Engineer: The target is a nuclear transport factor 2 family protein from Mumia: MVAKLVTWSVTLSAIAALSFVGGAGQGPADEPGESLERMLVAMANREYEDACRLTAQDGVPVDGDALTECVRTMRVYAEGLRPGAIQVLRQASVPDVPAKGTHVEIPGERIAGITQPFDEGFFELVRIDDRWYVVVTTS

The starting binder is a nanobody: QLQLVESGGGLVQAGGSMRLSCAASRNVNFFQVGWHRQAPGKQRELVAKIELDIKTLADSVKGRFTISRDNTKNTVYLQMNSLKVEDTAVYYCAARLWLSTRDYWGQGTQVTVSS

Structure prediction before any mutation:
Amino acid sequence: MVAKLVTWSVTLSAIAALSFVGGAGQGPADEPGESLERMLVAMANREYEDACRLTAQDGVPVDGDALTECVRTMRVYAEGLRPGAIQVLRQASVPDVPAKGTHVEIPGERIAGITQPFDEGFFELVRIDDRWYVVVTTS
Amino acid sequence: QLQLVESGGGLVQAGGSMRLSCAASRNVNFFQVGWHRQAPGKQRELVAKIELDIKTLADSVKGRFTISRDNTKNTVYLQMNSLKVEDTAVYYCAARLWLSTRDYWGQGTQVTVSS
Repeated sequence: MVAKLVTWSVTLSAIAALSFVGGAGQGPADEPGESLERMLVAMANREYEDACRLTAQDGVPVDGDALTECVRTMRVYAEGLRPGAIQVLRQASVPDVPAKGTHVEIPGERIAGITQPFDEGFFELVRIDDRWYVVVTTS
Repeated sequence: QLQLVESGGGLVQAGGSMRLSCAASRNVNFFQVGWHRQAPGKQRELVAKIELDIKTLADSVKGRFTISRDNTKNTVYLQMNSLKVEDTAVYYCAARLWLSTRDYWGQGTQVTVSS
């Protein structure tokens, strides 16, 4: 009776640990290009909350009501593209840029696998607590 | 690169009306598109903007000006009614992609309101 309970508990712990490791690559990165790439790929995968948590507004990572609005807006823009266009962003590759200063600008035309209209964008990244966020501006 | 061309400016009497057009070289339904103006000796100021059907107007033009978008023509309009001499300025169209932090600008069109 006791041996069966111990075996079951060990199995559950191993499963939980594996699940936790699978989430490690979704947060803001310590390099600006990687954070932008993660945001674009998350948007392409319809993971709008994950994408929006990689953004900052007025120097603050997006959360709360700002997160809700970011998700709503991103959904409208991403789902308004022509069929198949958003899937191209799943393969977006942002070149590595040096992590220097607190602000970096990455032109959309430099991103491999970028699609219209994002090739005409200029993406600003800001460093907050040694993590990089995509800057979104208030309207 | 996105290009913006303004048209419709000219000379108009106070109290009159005029419509400006901003023709884009491609679809701008995913852009924030706005009209700015610069009067002689003044800083450039926002007049009106449109993003996702949300329209914003400067207080000085509310009730007199209207902004609209025709996505089939890639064109944004500024309808200006009850014009005042103070509306005399060069009017510029600007567009910015939602996730971008830089604007594209047109060349501007002169609006002159005579008393």

Where does it sit?

Analyst: It covers a helical stretch of the target around T73 and Y77, the nearby M39, and the segment from P117 to E124. Binder F30 in CDR1 and E51 and L52 in CDR2 gather around target Y77, while CDR3 spans the site. Numbering is sequential along each chain, with no antibody scheme. All structures and binding effects here come from computation, not measurement.

Engineer: The first trial changes binder T to M at position 101. Predict the consequence for target engagement.

Analyst: Much weaker engagement is predicted. In CDR3, T101 hydrogen-bonds to the backbone of target F122 and rests against E124. Methionine is longer and lacks the hydroxyl, which may disrupt that close pairing, but the variant has no reliable pose to inspect. The starting design remains the baseline.

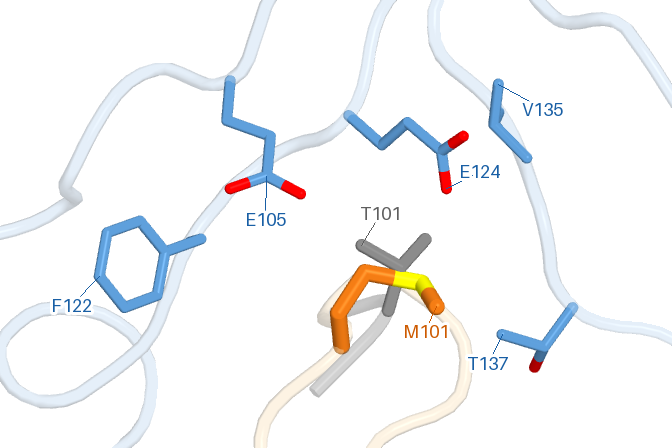
T to M at position 101, with the old side chain gray, the new one orange, and target residues including F122 and E124 blue. In every panel, a dashed line is a polar contact in that particular model; only those that persist from model to model count as bonds in the text.

Engineer: After L to V at position 97, does the binder hold the target more or less avidly?

Analyst: Less avidly, by prediction, so leucine stays. This CDR3 residue lies against target P117 and F118. Valine keeps both and adds E120 and G121, while binder F31 reaches P117. Those contacts do not explain the decline.

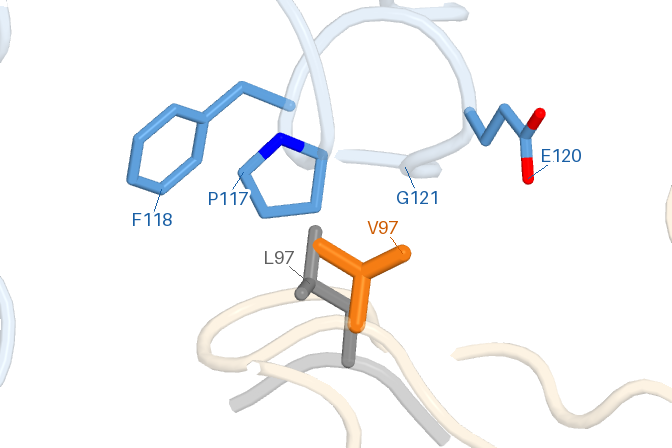
L to V at position 97, beside target P117, F118, E120 and G121.

Engineer: Is the variant with W to Y at position 98 a poorer binder than the baseline?

Analyst: No, it is predicted to be better, and it becomes the baseline. Both rings contact target T73, M74 and Y77. Elsewhere, binder L99 gains target M43, and binder R26 gains P117. The smaller ring may let CDR3 settle more snugly against the helices.

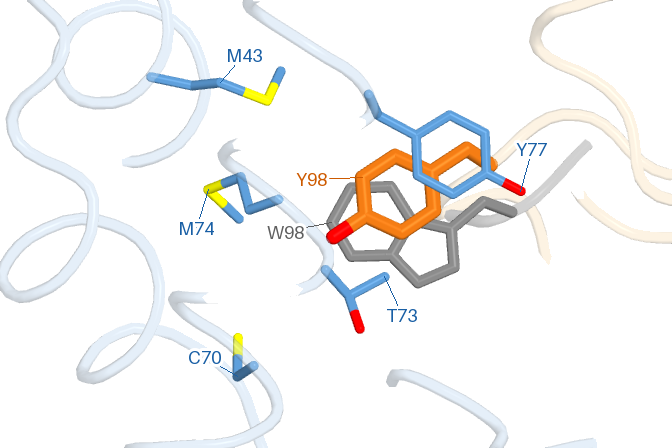
W to Y at position 98, near target M43, T73, M74 and Y77.

Engineer: How does S to K at position 100 compare with that baseline in affinity?

Analyst: Its predicted affinity is higher. Serine touches target G121 and bonds to the F122 backbone. Lysine instead lies along F122 and F123 and hydrogen-bonds to the backbones of F118 and E120. Its hydrocarbon stem plausibly suits the rings, and its amine the carbonyls. Binder K49, L52 and L99 also gain contacts, though R26 loses target Q116 and P117. The baseline now carries Y98 and K100.

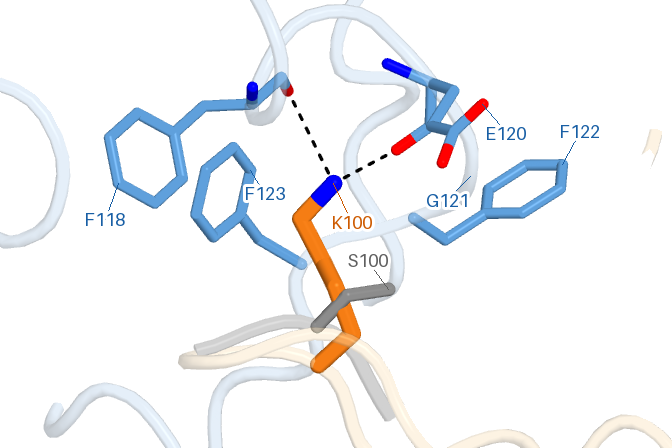
S to K at position 100, with target F118, E120, F122 and F123.

Engineer: Say what Q to V at position 32 does to the interaction.

Analyst: It loosens the modelled interaction and is dropped. Q32 in CDR1 only grazes target Y77, T138 and S139, and valine makes no lasting contact. Binder R96 loses its hydrogen bond to target T137, and binder L52 leaves T73, so glutamine may help position its neighbours.

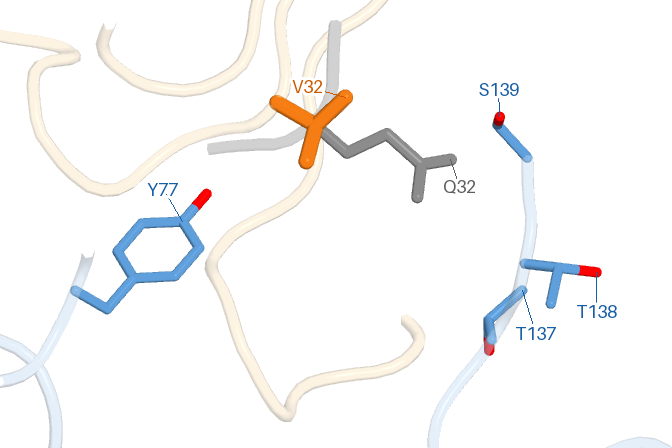
Q to V at position 32, near target Y77 and T137 to S139.

Engineer: What consequence do you predict for Q to D at that position?

Analyst: Much weaker engagement is expected, so Q32 stays. Aspartate just brushes target Y77. Binder E51 loses its hydrogen bond to Y77, binder L52 loses T73, and binder K49 trades the T138 backbone for S139. A shorter, negatively charged side chain may unsettle this polar network.

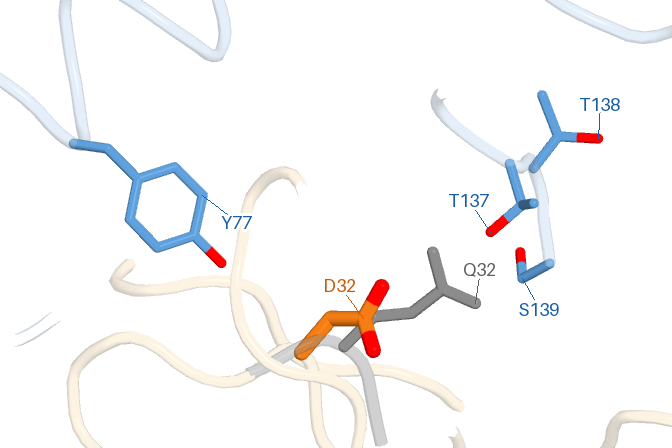
Q to D at position 32, near target Y77 and T137 to S139.

Engineer: With Y to V at position 98, is binding more or less avid?

Analyst: Far less avid in the prediction, leaving the baseline unchanged. Tyrosine sits against target T73, M74, Y77 and F118. The valine variant yields no dependable pose; presumably a short, branched side chain cannot fill the ring's space.

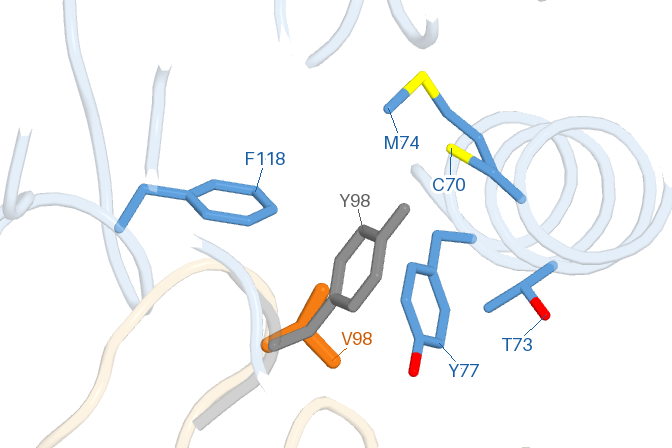
Y to V at position 98, with target T73, M74, Y77 and F118.

Engineer: Does D to Y at position 53 make a poorer binder?

Analyst: Yes, a far poorer one as modelled, so aspartate stays. D53 in CDR2 has no persistent target contact, whereas tyrosine reaches V76. However, binder F30, L52 and L97 lose target Y77, T73 and P117, respectively. Accommodating the bulky ring seems to cost established packing.

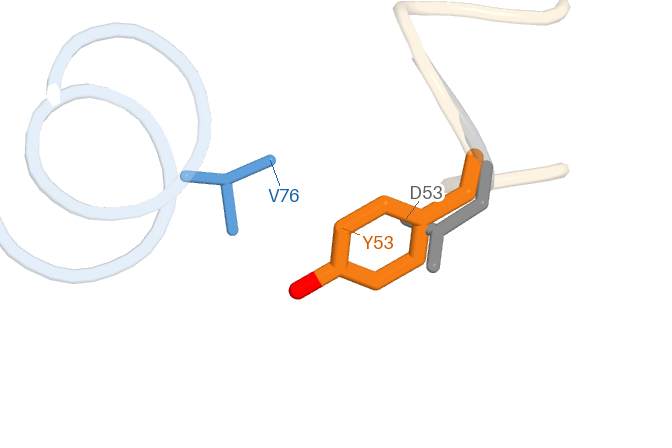
D to Y at position 53 near target V76, with the old binder laid onto the new pose.

Engineer: How does the affinity with Y to R at position 98 compare with the baseline?

Analyst: It is predicted to fall far short, and the mutation is dropped. Arginine keeps target T73, and its backbone bonds to Y77 and T137, but packing against M74, Y77 and F118 goes. Binder E51 also loses Y77, despite gains for binder L2 and R26 elsewhere. A positive charge probably suits this largely nonpolar patch poorly, especially with target R72 close by.

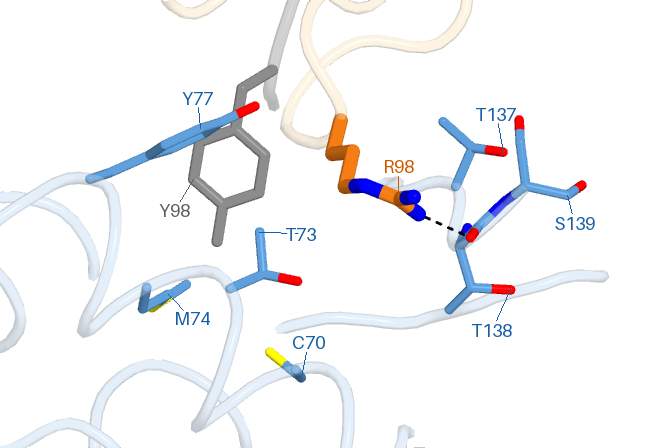
Y to R at position 98, with target T73, M74, Y77 and T137.

Engineer: Tell me what F to N at position 30 does to the interaction.

Analyst: It greatly loosens the predicted interaction, so F30 stays. The CDR1 ring bridges target Y77, G80, L81 and P117, while asparagine retains only P117. Binder I54 gains target V76, but binder E51, L52 and L97 lose contacts. A small polar amide is likely a poor substitute for that broad hydrophobic face.

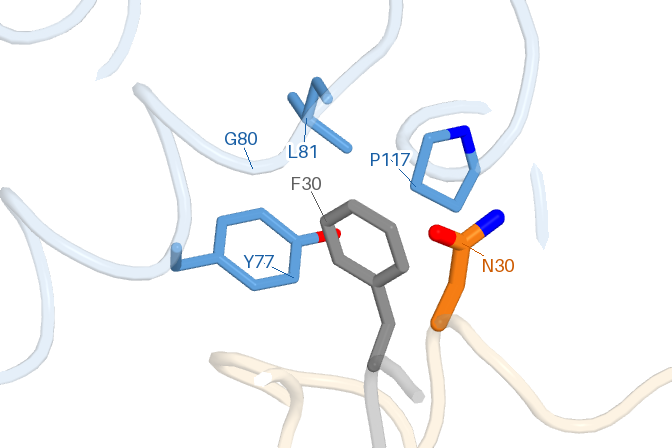
F to N at position 30, beside target Y77, G80, L81 and P117.

Engineer: Predict how L to V at position 52 affects engagement.

Analyst: Engagement is computed to be much weaker, and leucine is retained. From CDR2, L52 covers target T73, V76 and Y77. Valine misses T73, and binder R96 loses its bond to the target S139 backbone. Both side chains are hydrophobic, so reach and shape probably matter here.

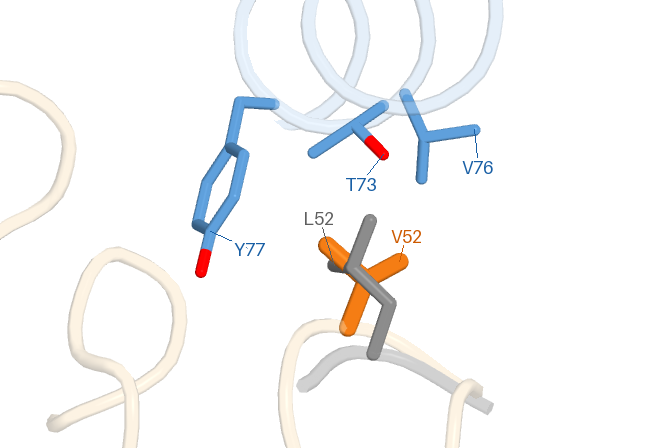
L to V at position 52, against target T73, V76 and Y77.

Engineer: After Y to F at position 98, does the nanobody bind more or less avidly?

Analyst: Less avidly, the prediction suggests, so tyrosine stays. Phenylalanine touches the same target residues, T73, M74, Y77 and F118. The hydroxyl appears to help, but the contacts do not show how.

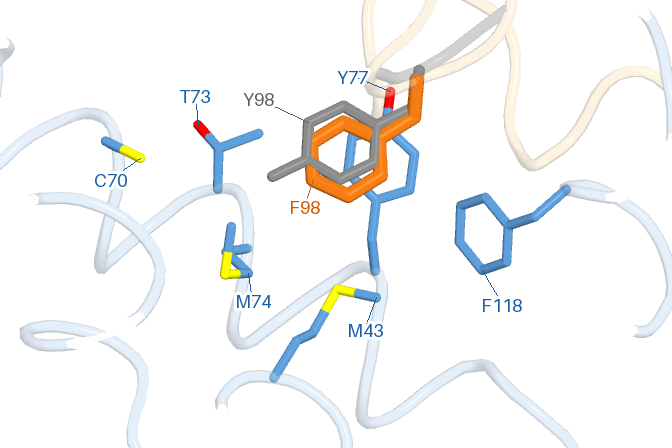
Y to F at position 98, with target T73, M74, Y77 and F118.

Engineer: Is the variant with F to Y at position 30 a poorer binder?

Analyst: Yes, it is predicted to be poorer and is not kept. Tyrosine holds target L81 and P117, hydrogen-bonds to R82, and bonds through its backbone to Y77. Yet it no longer packs against Y77 or G80. Binder E51 loses its Y77 bond, and binder L52 loses T73 and V76. Satisfying the hydroxyl may pull the loops out of place.

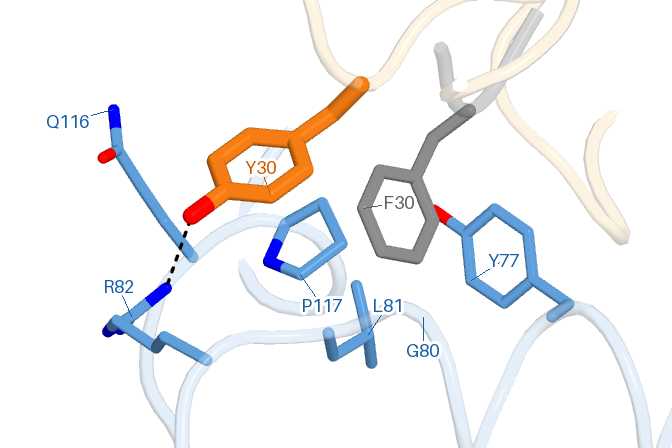
F to Y at position 30, near target Y77, L81, R82 and P117.

Engineer: Where does F to R at position 31 stand against the baseline in affinity?

Analyst: Far below it, as computed, so F31 remains. This CDR1 residue only skims target Y77 and E120. With arginine, which skims T73, T137 and T138, the binder shifts. Binder R26 gains a salt bridge to target D119, but binder F30 loses Y77, L81 and P117. F31 may support the loop shape that presents F30.

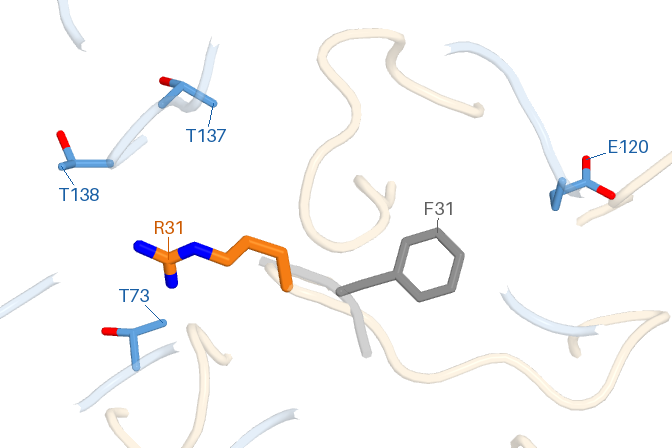
F to R at position 31, with target T73, E120, T137 and T138.

Engineer: What does Q to H at position 32 do to the interaction?

Analyst: It sharply loosens the modelled interaction, and the baseline stands. Histidine settles against target S139, which glutamine only brushes, but binder R96 loses its bond to that residue's backbone, and binder E51 its bond to Y77. The rigid ring may crowd a network that flexible glutamine accommodates.

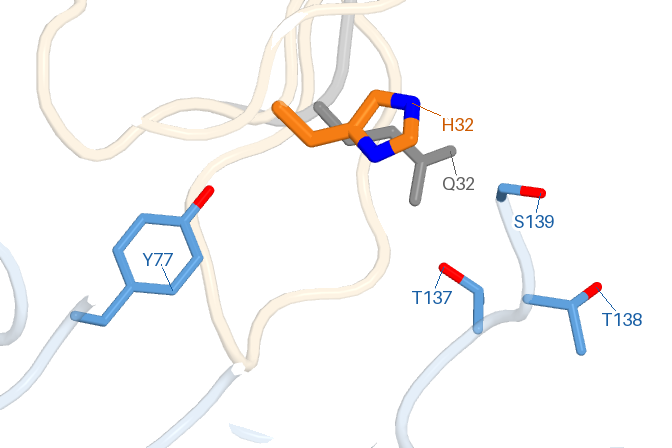
Q to H at position 32, near target Y77 and T137 to S139.

Engineer: Predict the effect of F to V at position 30 on engagement.

Analyst: Much weaker engagement is expected, so the mutation is dropped. Valine keeps target P117 but gives up Y77, G80 and L81. Binder L52 trades target T73 for G80, and binder K49 and E51 lose hydrogen bonds. Hydrophobicity without the ring's breadth seems insufficient.

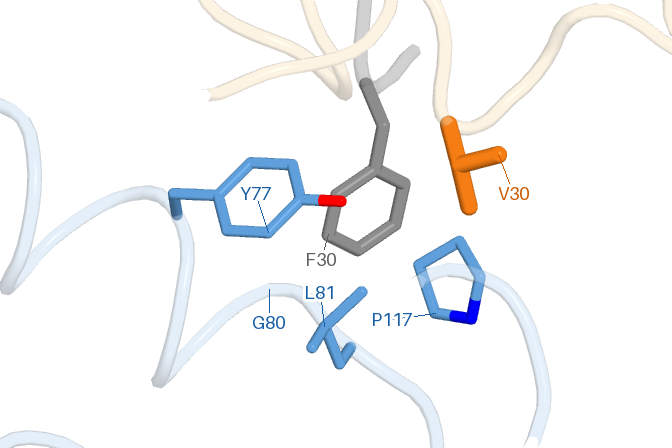
F to V at position 30, beside target Y77, G80, L81 and P117.

Engineer: Which design is best overall?

Analyst: The one combining W to Y at position 98 with S to K at position 100: QLQLVESGGGLVQAGGSMRLSCAASRNVNFFQVGWHRQAPGKQRELVAKIELDIKTLADSVKGRFTISRDNTKNTVYLQMNSLKVEDTAVYYCAARLYLKTRDYWGQGTQVTVSS

It is predicted to bind far better than the starting design, with moderate confidence in the modelled interface.

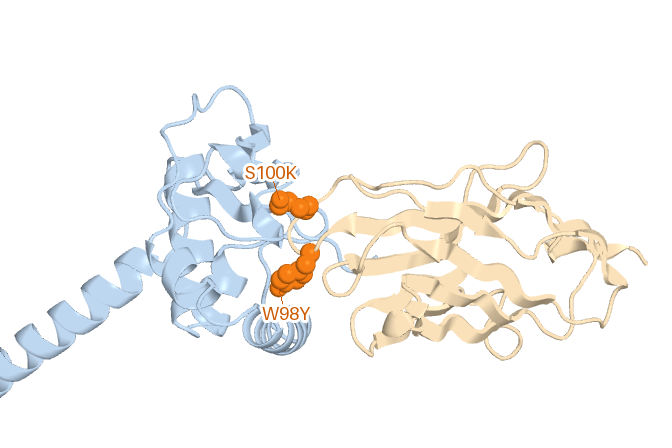
The final complex, with the target pale blue, the binder pale orange and the changed side chains as orange spheres.

Engineer: What does this target want from a binder?

Analyst: The predictions favor close packing around target Y77, supplied by binder phenylalanine at 30, leucine at 52 and tyrosine at 98, with a hydrogen bond from E51. In CDR3, they favor leucine at 97 against target P117, lysine at 100 for both ring packing and backbone bonds, and small, polar threonine at 101 beside target E124. Binder L99 meets the target's methionines, binder R26 and R102 form salt bridges with E120 and E105, and binder K49 and R96 hold the target's tail, though these, like E51, are untested by mutation.

The predictions argue against small side chains at binder positions 30 and 98, shortening L52 or L97, and arginine at 98. They also favor keeping F31, Q32 and D53, despite their scant contact with the target, because replacements there come with lost packing or hydrogen bonds elsewhere in the interface.